Target: (2Fe-2S) ferredoxin domain-containing protein from Bacillota; sequence: MVTVQICVGSSCYLRGAPRIIDKLQELVADHGLSNRLILKGSFCLEQCTKGGVTLFINDDLLTGVRYEDIPELFASKILPAVKDVSG

Starting binder, a nanobody (both chains are numbered sequentially): QVQLQESGGGLVQAGGSLRLSCAASAALSSFGYHGWYRQAPGKERAAAAAAYKGLEVDAADSVKGRFTISRDNAKNTVYLQMNSLKPEDTAVYYCAAILDDDYDREYWGQGTQVTVSS

Computed backbone of the complex, before any changes:
């Protein structure tokens, strides 16, 4: 089970956190990952940047994530993490 | 223009409960995000609870299991139920919201004081 946390602090939602959440939910459904990947919100009080949204993929911190980055991030970071855990 | 108004703050003994209300001037279905924030004396404003449509949100560790966010669509009101209150919960509490179709606009209430005595 891979956990992806999206920072929902005030700075992060200004950079499109709701749009990113919607897109990630779409990608999870499209790839049939509902049983292998958890999306959740978190409080990343000191980790948000003004240039984007902060995410955690398990324990890996990613800052400055924008809506436009999500398709590539999903393919390059999230899908490999799901495959590694699932075996 | 959306307006948010908090109420329900006050003085309470440790171990007690309060329910804060945030009345909105627009239908709650218009918002993709609702959040409660607090600012204790000498500290930075911190998120306490939030709700996103269709997403589970972890509570902050300091309030885990004690605070619950909810809403009443008919009254256009979002609530924060605070149980097992501690002196450390003393702060000004603010509600915030973002419109579902306008992610660049955030709205804030004026704040309500919560004071927890030991």

Every structure and every binding outcome described here is computed by a structure prediction model; none has been measured in an assay.

## Trial 1: Gly32Arg + Ile98Val

Gly32Arg places a long, positively charged side chain in CDR1, and Ile98Val trims a hydrophobic residue in CDR3. In the starting design, neither Gly32 nor Ile98 has a steady contact with the target. Predicted binding is essentially unchanged, so the starting design remains the running best. The model does show new contacts: Arg32 forms a salt bridge with the target's Asp22, and Val98 packs against the target's Leu14. Why these bring no net gain is not clear from the contacts.

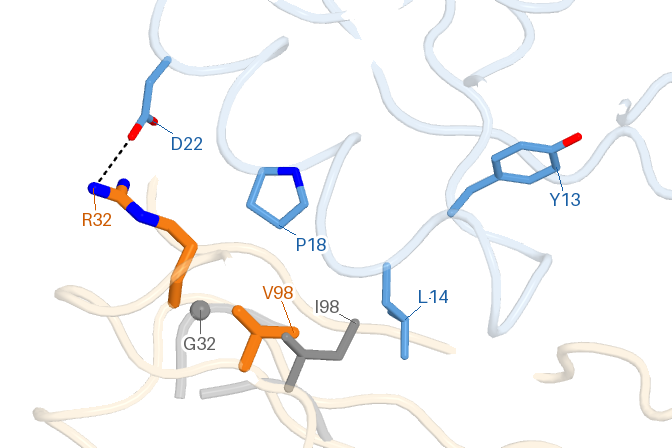
Gly32Arg and Ile98Val in close-up, with the old side chains in gray, the new ones in orange and target residues Tyr13, Leu14, Pro18 and Asp22 in blue. Here and below, any dashes link polar atoms that lie close in one sampled model; the text counts only contacts that most of the models share.

## Trial 2: Leu55Ile

This mutation swaps one hydrophobic side chain for another of the same size but different branching. Leu55, in CDR2, packs against Ile21, Leu39 and Lys40 of the target. Computed binding stays about level, and the mutation is not carried forward. Ile55 rests on the same three target residues, while the binder's Glu106, in CDR3, loses its packing on Leu14. The likely reason for the small effect is that isoleucine offers this patch as much greasy surface as leucine does.

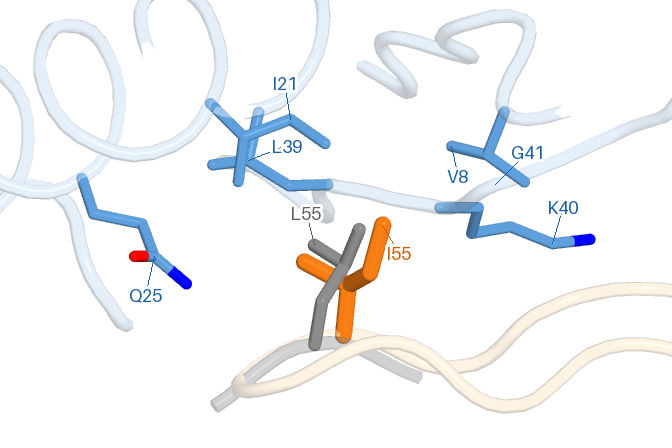
Leu55Ile in close-up, with target residues Val8, Ile21, Gln25, Leu39, Lys40 and Gly41.

## Trial 3: Leu55Ser

The same CDR2 position is changed again, this time to a small, polar residue. As before, Leu55 in the running best covers Ile21, Leu39 and Lys40 of the target. The serine variant is a poorer predicted binder, and the running best stands. The model does not settle on a reliable placement for Ser55, so its contacts cannot be read. A plausible reason is that serine is too small and too polar to replace the hydrophobic surface that leucine, or isoleucine, lays over Ile21 and Leu39.

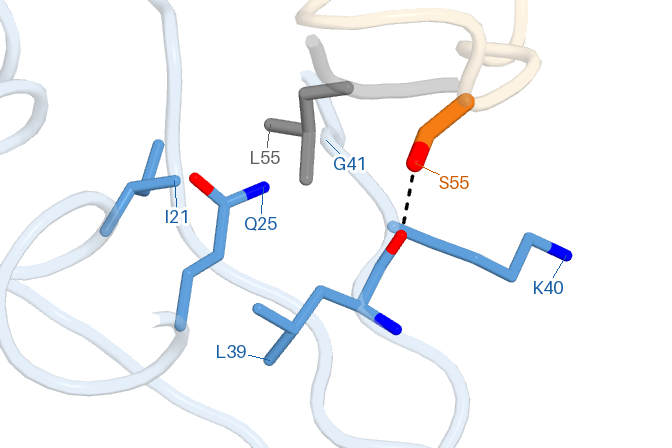
Leu55Ser in close-up, with target residues Ile21, Gln25, Leu39, Lys40 and Gly41.

## Trial 4: Gly32Arg + Tyr52Asp + Tyr103Trp

Gly32Arg returns, joined by a mutation in CDR2 and one in CDR3. Gly32 has no steady target contact, Tyr52 packs against Val8, Pro18 and Ile21, and Tyr103 packs against Pro18 and Arg19. The triple variant is a better predicted binder and becomes the running best.

Arg32 now pairs with the target's Asp22 and also lies against Pro18. Asp52 gives up the tyrosine's packing for a hydrogen bond to the target's Tyr13, and Trp103 keeps hold of Pro18 and Arg19. Nearby, the binder's Leu55 gains contact with Gly41 and Val57 with Val8, while Glu106 loses Leu14. The gain may come from better-matched charge and polarity around Asp22 and Tyr13, but it belongs to the three mutations together.

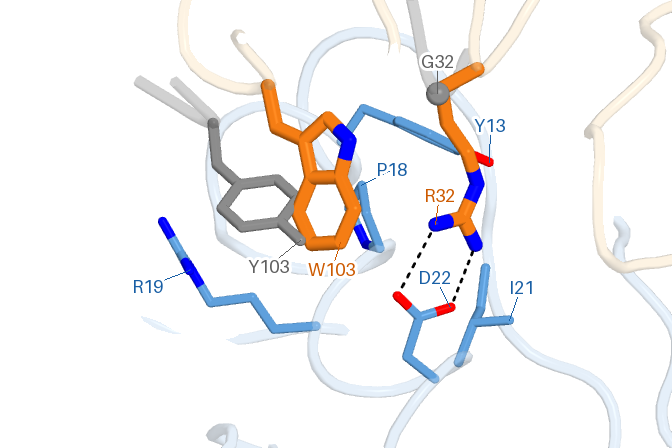
Gly32Arg and Tyr103Trp in close-up, with target residues Tyr13, Pro18, Arg19, Ile21 and Asp22.

## Trial 5: Glu106Met

This single CDR3 mutation replaces a negatively charged side chain with a flexible hydrophobic one. In the running best, Glu106 packs against the target's Ser10 only. The change is predicted to improve binding by a large margin, and Met106 is carried forward. Met106 keeps Ser10 and adds Leu14. Elsewhere on the binder, Arg32 gains a hydrogen bond to Tyr13 and packs against it, and Tyr33 now packs against Val8. The likely reason is that an uncharged, hydrophobic side chain suits Leu14 better than a carboxylate does.

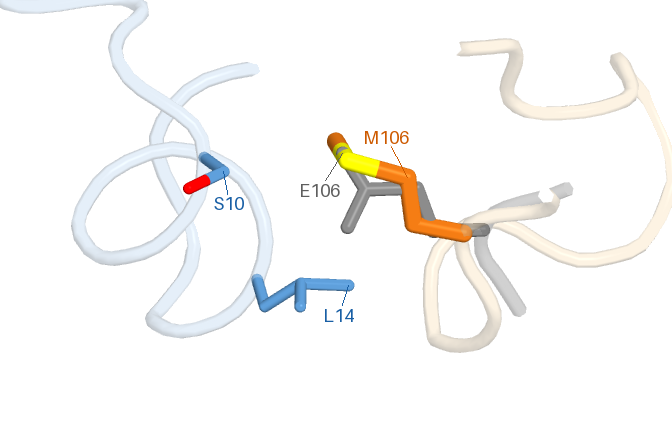
Glu106Met in close-up, with target residues Ser10 and Leu14.

## Trial 6: Ala50Leu

Ala50 sits in CDR2, where its small side chain packs against the target's Phe43. The mutation puts a much bulkier hydrophobic residue there. It is expected to hurt binding severely, and Ala50 is retained. On paper the local contacts grow: Leu50 touches both Val8 and Phe43, and the binder's Ala60 also meets Phe43. The salt bridge between the binder's Asp104 and the target's Arg19 disappears, however. Leucine's extra size may disturb the fit at this spot, though the contacts alone do not account for so large a drop.

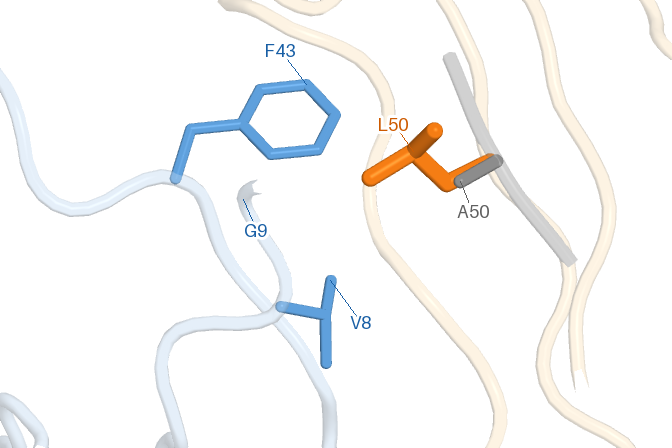
Ala50Leu in close-up, with target residues Val8, Gly9 and Phe43.

## Trial 7: Glu56Gly

Glu56, in CDR2, meets the target through its backbone, which hydrogen-bonds with the backbone of Gly41. The mutation removes the side chain entirely. Computed binding goes down sharply, and Glu56 stays in the running best. Gly56 makes no steady contact with the target. The binder's Asp58 gains a hydrogen bond to the backbone of Phe43, but Arg32 loses both its hydrogen bond to and its packing on Tyr13, and Val57 loses Val8. The missing backbone link to Gly41 probably contributes to the decline.

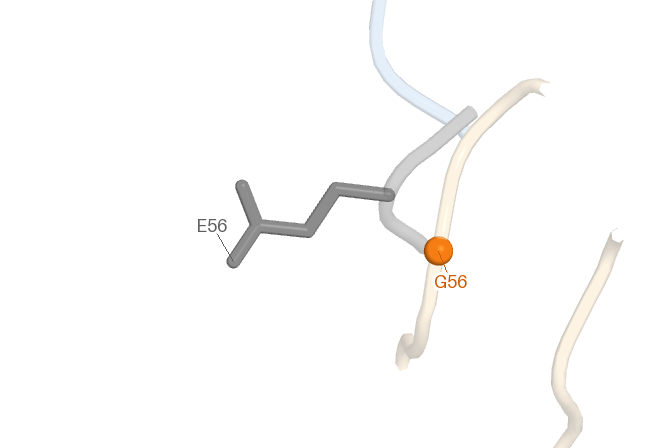
Glu56Gly in close-up, with no target residue near enough to be drawn.

## Trial 8: Arg32Tyr + Asp52Glu

Two residues facing the same part of the target change together. Arg32, in CDR1, hydrogen-bonds to Tyr13, packs against Tyr13 and Pro18, and forms a salt bridge with Asp22. Asp52, in CDR2, hydrogen-bonds to Tyr13 and packs against it. The pair makes a far poorer predicted binder, and both original residues are kept. Neither Tyr32 nor Glu52 is placed reliably by the model. Tyrosine has no positive charge to offer Asp22, which may explain part of the loss, but the two mutations cannot be separated.

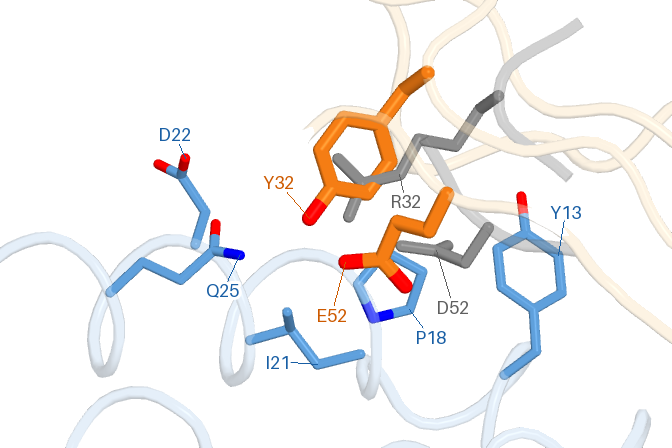
Arg32Tyr and Asp52Glu in close-up, with target residues Tyr13, Pro18, Ile21, Asp22 and Gln25.

## Trial 9: Gly54Asn + Leu55Ile

Both mutations lie in CDR2. The backbone of Gly54 hydrogen-bonds to the target's Gln25, and Leu55 packs against Ile21, Lys40 and Gly41. Together the mutations are predicted to improve binding, and the double variant becomes the running best. Asn54 keeps the backbone hydrogen bond to Gln25 and adds a hydrogen bond to Asp22, while Ile55 packs against Ile21, Leu39 and Lys40. Since Leu55Ile made little difference in the starting design, the polar side chain of Asn54 is the likelier source of the gain, though Gly54Asn is not tested alone.

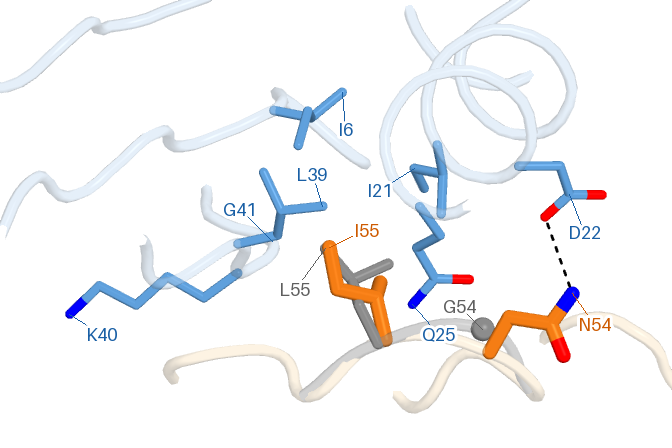
Gly54Asn and Leu55Ile in close-up, with target residues Ile6, Ile21, Asp22, Gln25, Leu39, Lys40 and Gly41.

## Trial 10: Tyr33Val + Val57Ile

The side chain of Tyr33, in CDR1, hydrogen-bonds to the backbone of the target's Val8 and packs against Val8 and Tyr13. Val57, in CDR2, packs against Val8, Gly41 and Phe43. With both mutated, predicted binding is greatly reduced, and neither change is carried forward. Val33 touches only Tyr13, whereas Ile57 keeps all three of valine's contacts. Arg32 also loses its hydrogen bond to and packing on Tyr13. A likely factor is that valine's side chain cannot form the hydrogen bond that tyrosine makes.

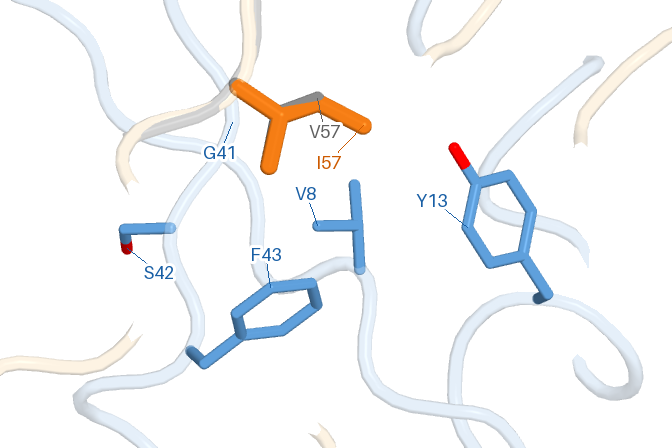
Val57Ile in close-up, with target residues Val8, Tyr13, Gly41, Ser42 and Phe43.

## Trial 11: Tyr33Thr + Asp58Asn

Tyr33 is changed again, now alongside Asp58 in CDR2. Tyr33 binds Val8 and Tyr13 as before; Asp58 packs against Lys40, forms a salt bridge with it, and shares a backbone hydrogen bond with Gly41. This combination is also a much poorer predicted binder, leaving the running best in place. Thr33 hydrogen-bonds to Tyr13 and packs against it but no longer reaches Val8. Asn58 retains only the backbone bond to Gly41, and Asp52 stops packing on Tyr13. Asparagine carries no charge to pair with Lys40, which probably adds to the loss.

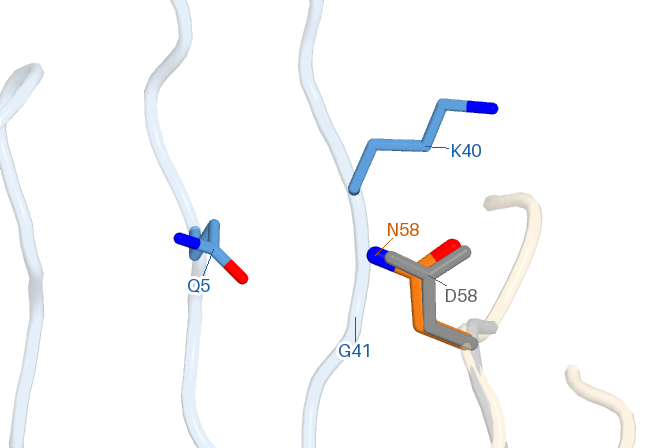
Asp58Asn in close-up, with target residues Gln5, Lys40 and Gly41.

## Trial 12: Arg32Ile + Asn54Asp + Trp103Tyr

Three residues around the target's Asp22 and Pro18 change at once. Arg32 contacts Tyr13, Pro18 and Asp22; Asn54 hydrogen-bonds to Asp22 and, through its backbone, to Gln25; Trp103 packs against Pro18 and Arg19. Computed binding falls steeply, and all three residues are kept as they were.

Ile32 still packs against Tyr13 and Pro18, with a backbone hydrogen bond to Tyr13, but its salt bridge is gone. Asp54 sits near Asp22 and packs against Gln25. Tyr103 keeps Pro18 and hydrogen-bonds to Asp22 but loses Arg19. The binder's Lys53 gains a salt bridge with Asp22, while Asp52 loses its packing on Tyr13. Removing a positive charge and adding a negative one beside Asp22 is a likely cause, with no way to apportion the blame.

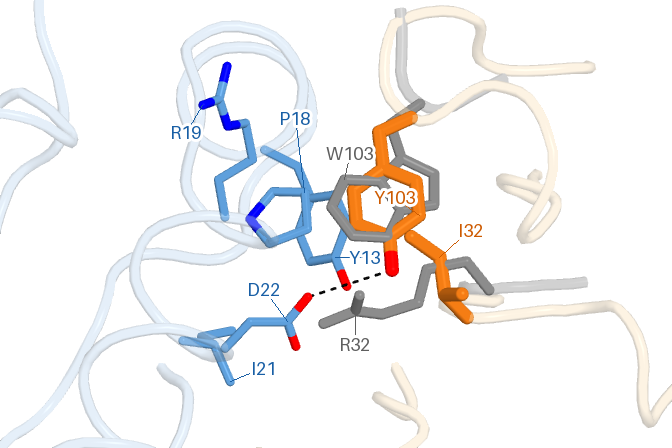
Arg32Ile and Trp103Tyr in close-up, with target residues Tyr13, Pro18, Arg19, Ile21 and Asp22.

## Trial 13: Ile55Val + Arg105Leu

Ile55 packs against Ile21, Leu39 and Lys40, and Arg105, in CDR3, makes only slight contact with Leu14. Predicted binding is about the same with both mutated, so the running best does not change. Val55 holds the same three target residues, and Leu105 meets Leu14 as lightly as arginine did. Valine is probably still hydrophobic enough for this patch, and position 105 appears to contribute little.

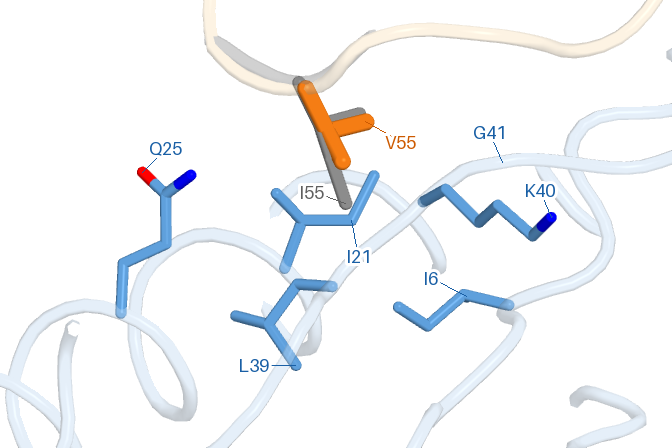
Ile55Val in close-up, with target residues Ile6, Ile21, Gln25, Leu39, Lys40 and Gly41.

## Trial 14: Arg32His + Trp103Tyr + Met106Leu

Here Arg32, with its contacts to Tyr13, Pro18 and Asp22, changes together with two CDR3 residues: Trp103, which packs against Pro18 and Arg19, and Met106, which packs against Ser10 and Leu14. The triple mutation is predicted to impair binding badly and is set aside. None of the three new side chains has a dependable position in the model, so their contacts do not explain the result. Histidine's weaker positive charge may suit Asp22 less well than arginine's, but the share of each mutation is unknown.

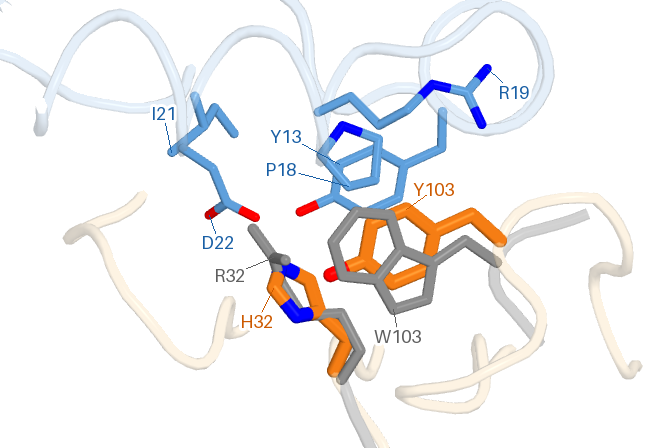
Arg32His and Trp103Tyr in close-up, with target residues Tyr13, Pro18, Arg19, Ile21 and Asp22.

## Trial 15: Arg32Tyr + Asn54Thr + Arg105Phe

Arg32 and Asn54 both contact Asp22 in the running best, the first by a salt bridge and the second by a hydrogen bond; Arg105 only grazes Leu14. Changing all three yields a far poorer predicted binder, and the running best is kept. Tyr32 still packs against Tyr13 and Pro18 but loses Asp22. Thr54 has only marginal contact with Ile21 and Gln25, and Phe105 remains peripheral. Tyr33 also loses Val8, and Asp52 its packing on Tyr13. Leaving Asp22 without either polar partner is a probable contributor.

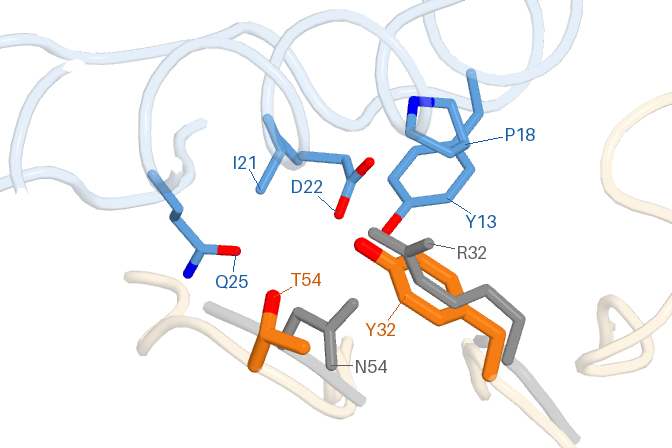
Arg32Tyr and Asn54Thr in close-up, with target residues Tyr13, Pro18, Ile21, Asp22 and Gln25.

## Trial 16: Asp52Trp + Met106Lys

Asp52 hydrogen-bonds to Tyr13 and packs against it, while Met106 packs against Ser10 and Leu14. The mutations bring a large aromatic residue into CDR2 and a positive charge into CDR3. Together they are expected to hurt binding greatly, and the running best survives. The model gives no trustworthy placement for Trp52 or Lys106. A charged lysine is likely a poor match for Leu14, but how much either mutation costs by itself remains open.

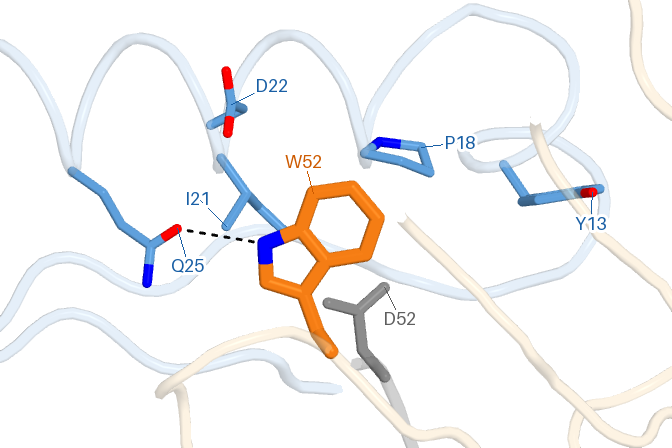
Asp52Trp in close-up, with target residues Tyr13, Pro18, Ile21, Asp22 and Gln25.

## Trial 17: Val57Ile

Val57Ile, seen earlier beside Tyr33Val, is now made alone. Val57 packs against Val8, Gly41 and Phe43. Predicted binding is unchanged to within a small margin, and valine stays. Ile57 keeps all three contacts, presumably because it is only slightly larger and equally hydrophobic. This also sheds light on Trial 10: the steep loss there probably stems from Tyr33Val, unless the two mutations hurt only in combination.

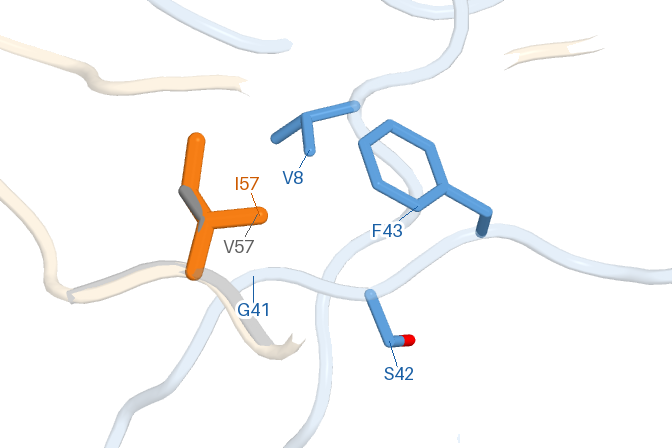
Val57Ile in close-up, with target residues Val8, Gly41, Ser42 and Phe43.

## Trial 18: Ile55Asn + Val57Tyr

Both mutations fall on the hydrophobic face of CDR2. Ile55 packs against Ile21, Leu39 and Lys40, and Val57 against Val8, Gly41 and Phe43. The double variant is a much poorer predicted binder, and neither mutation is adopted. The model fails to position Asn55 or Tyr57 with confidence. Asparagine's polarity probably suits the Ile21 and Leu39 patch badly, in keeping with the serine result, while the effect of the bulkier Tyr57 cannot be isolated.

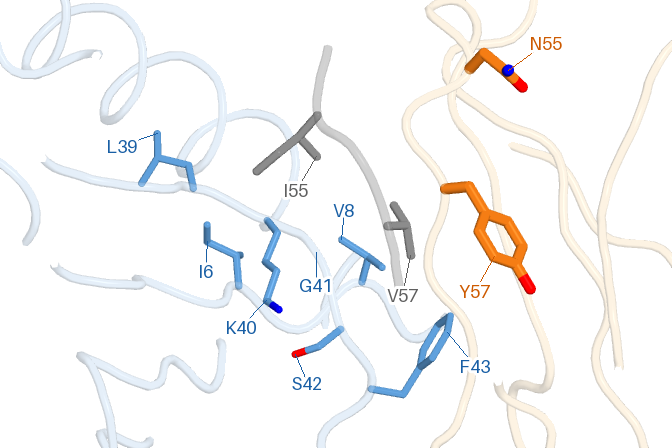
Ile55Asn and Val57Tyr in close-up, laid onto the earlier design's pose, with target residues Ile6, Val8, Leu39, Lys40, Gly41, Ser42 and Phe43.

## Final design

The overall best is the design from Trial 9, a far better predicted binder than the start. It carries Gly32Arg, Tyr52Asp, Gly54Asn, Leu55Ile, Tyr103Trp and Glu106Met.

Final sequence: QVQLQESGGGLVQAGGSLRLSCAASAALSSFRYHGWYRQAPGKERAAAAAADKNIEVDAADSVKGRFTISRDNAKNTVYLQMNSLKPEDTAVYYCAAILDDDWDRMYWGQGTQVTVSS

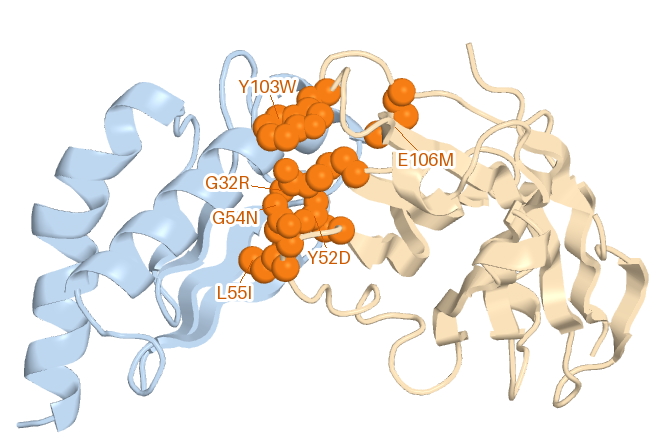
The whole final complex, with the target in pale blue, the binder in pale orange and the side chains that differ from the start as orange spheres.

## What this target wants from a binder

The predictions favor a hydrophobic side chain at binder position 55, over the target's Ile21 and Leu39: leucine, isoleucine and valine are nearly interchangeable, while serine is worse. Position 57 accepts valine or isoleucine against Val8 and Phe43. Position 50 should stay small, since leucine is strongly disfavored.

At position 106, methionine is clearly preferred to glutamate beside Leu14; leucine and lysine appear only in failing combinations. Around the target's Asp22, the predictions favor arginine at 32 and asparagine at 54, and added negative charge looks unwise. Arginine showed no benefit in Trial 1, however, so its value may depend on its neighbors. Aspartate at 52, facing Tyr13, and tryptophan at 103, against Pro18 and Arg19, belong to the best design, but their separate contributions are untested.

Tyrosine at 33 appears important for reaching Val8. Glutamate at 56 is best left alone, and aspartate at 58 is a sensible match for Lys40, though its replacement was tried only alongside a change at 33. Position 105 offers little to gain.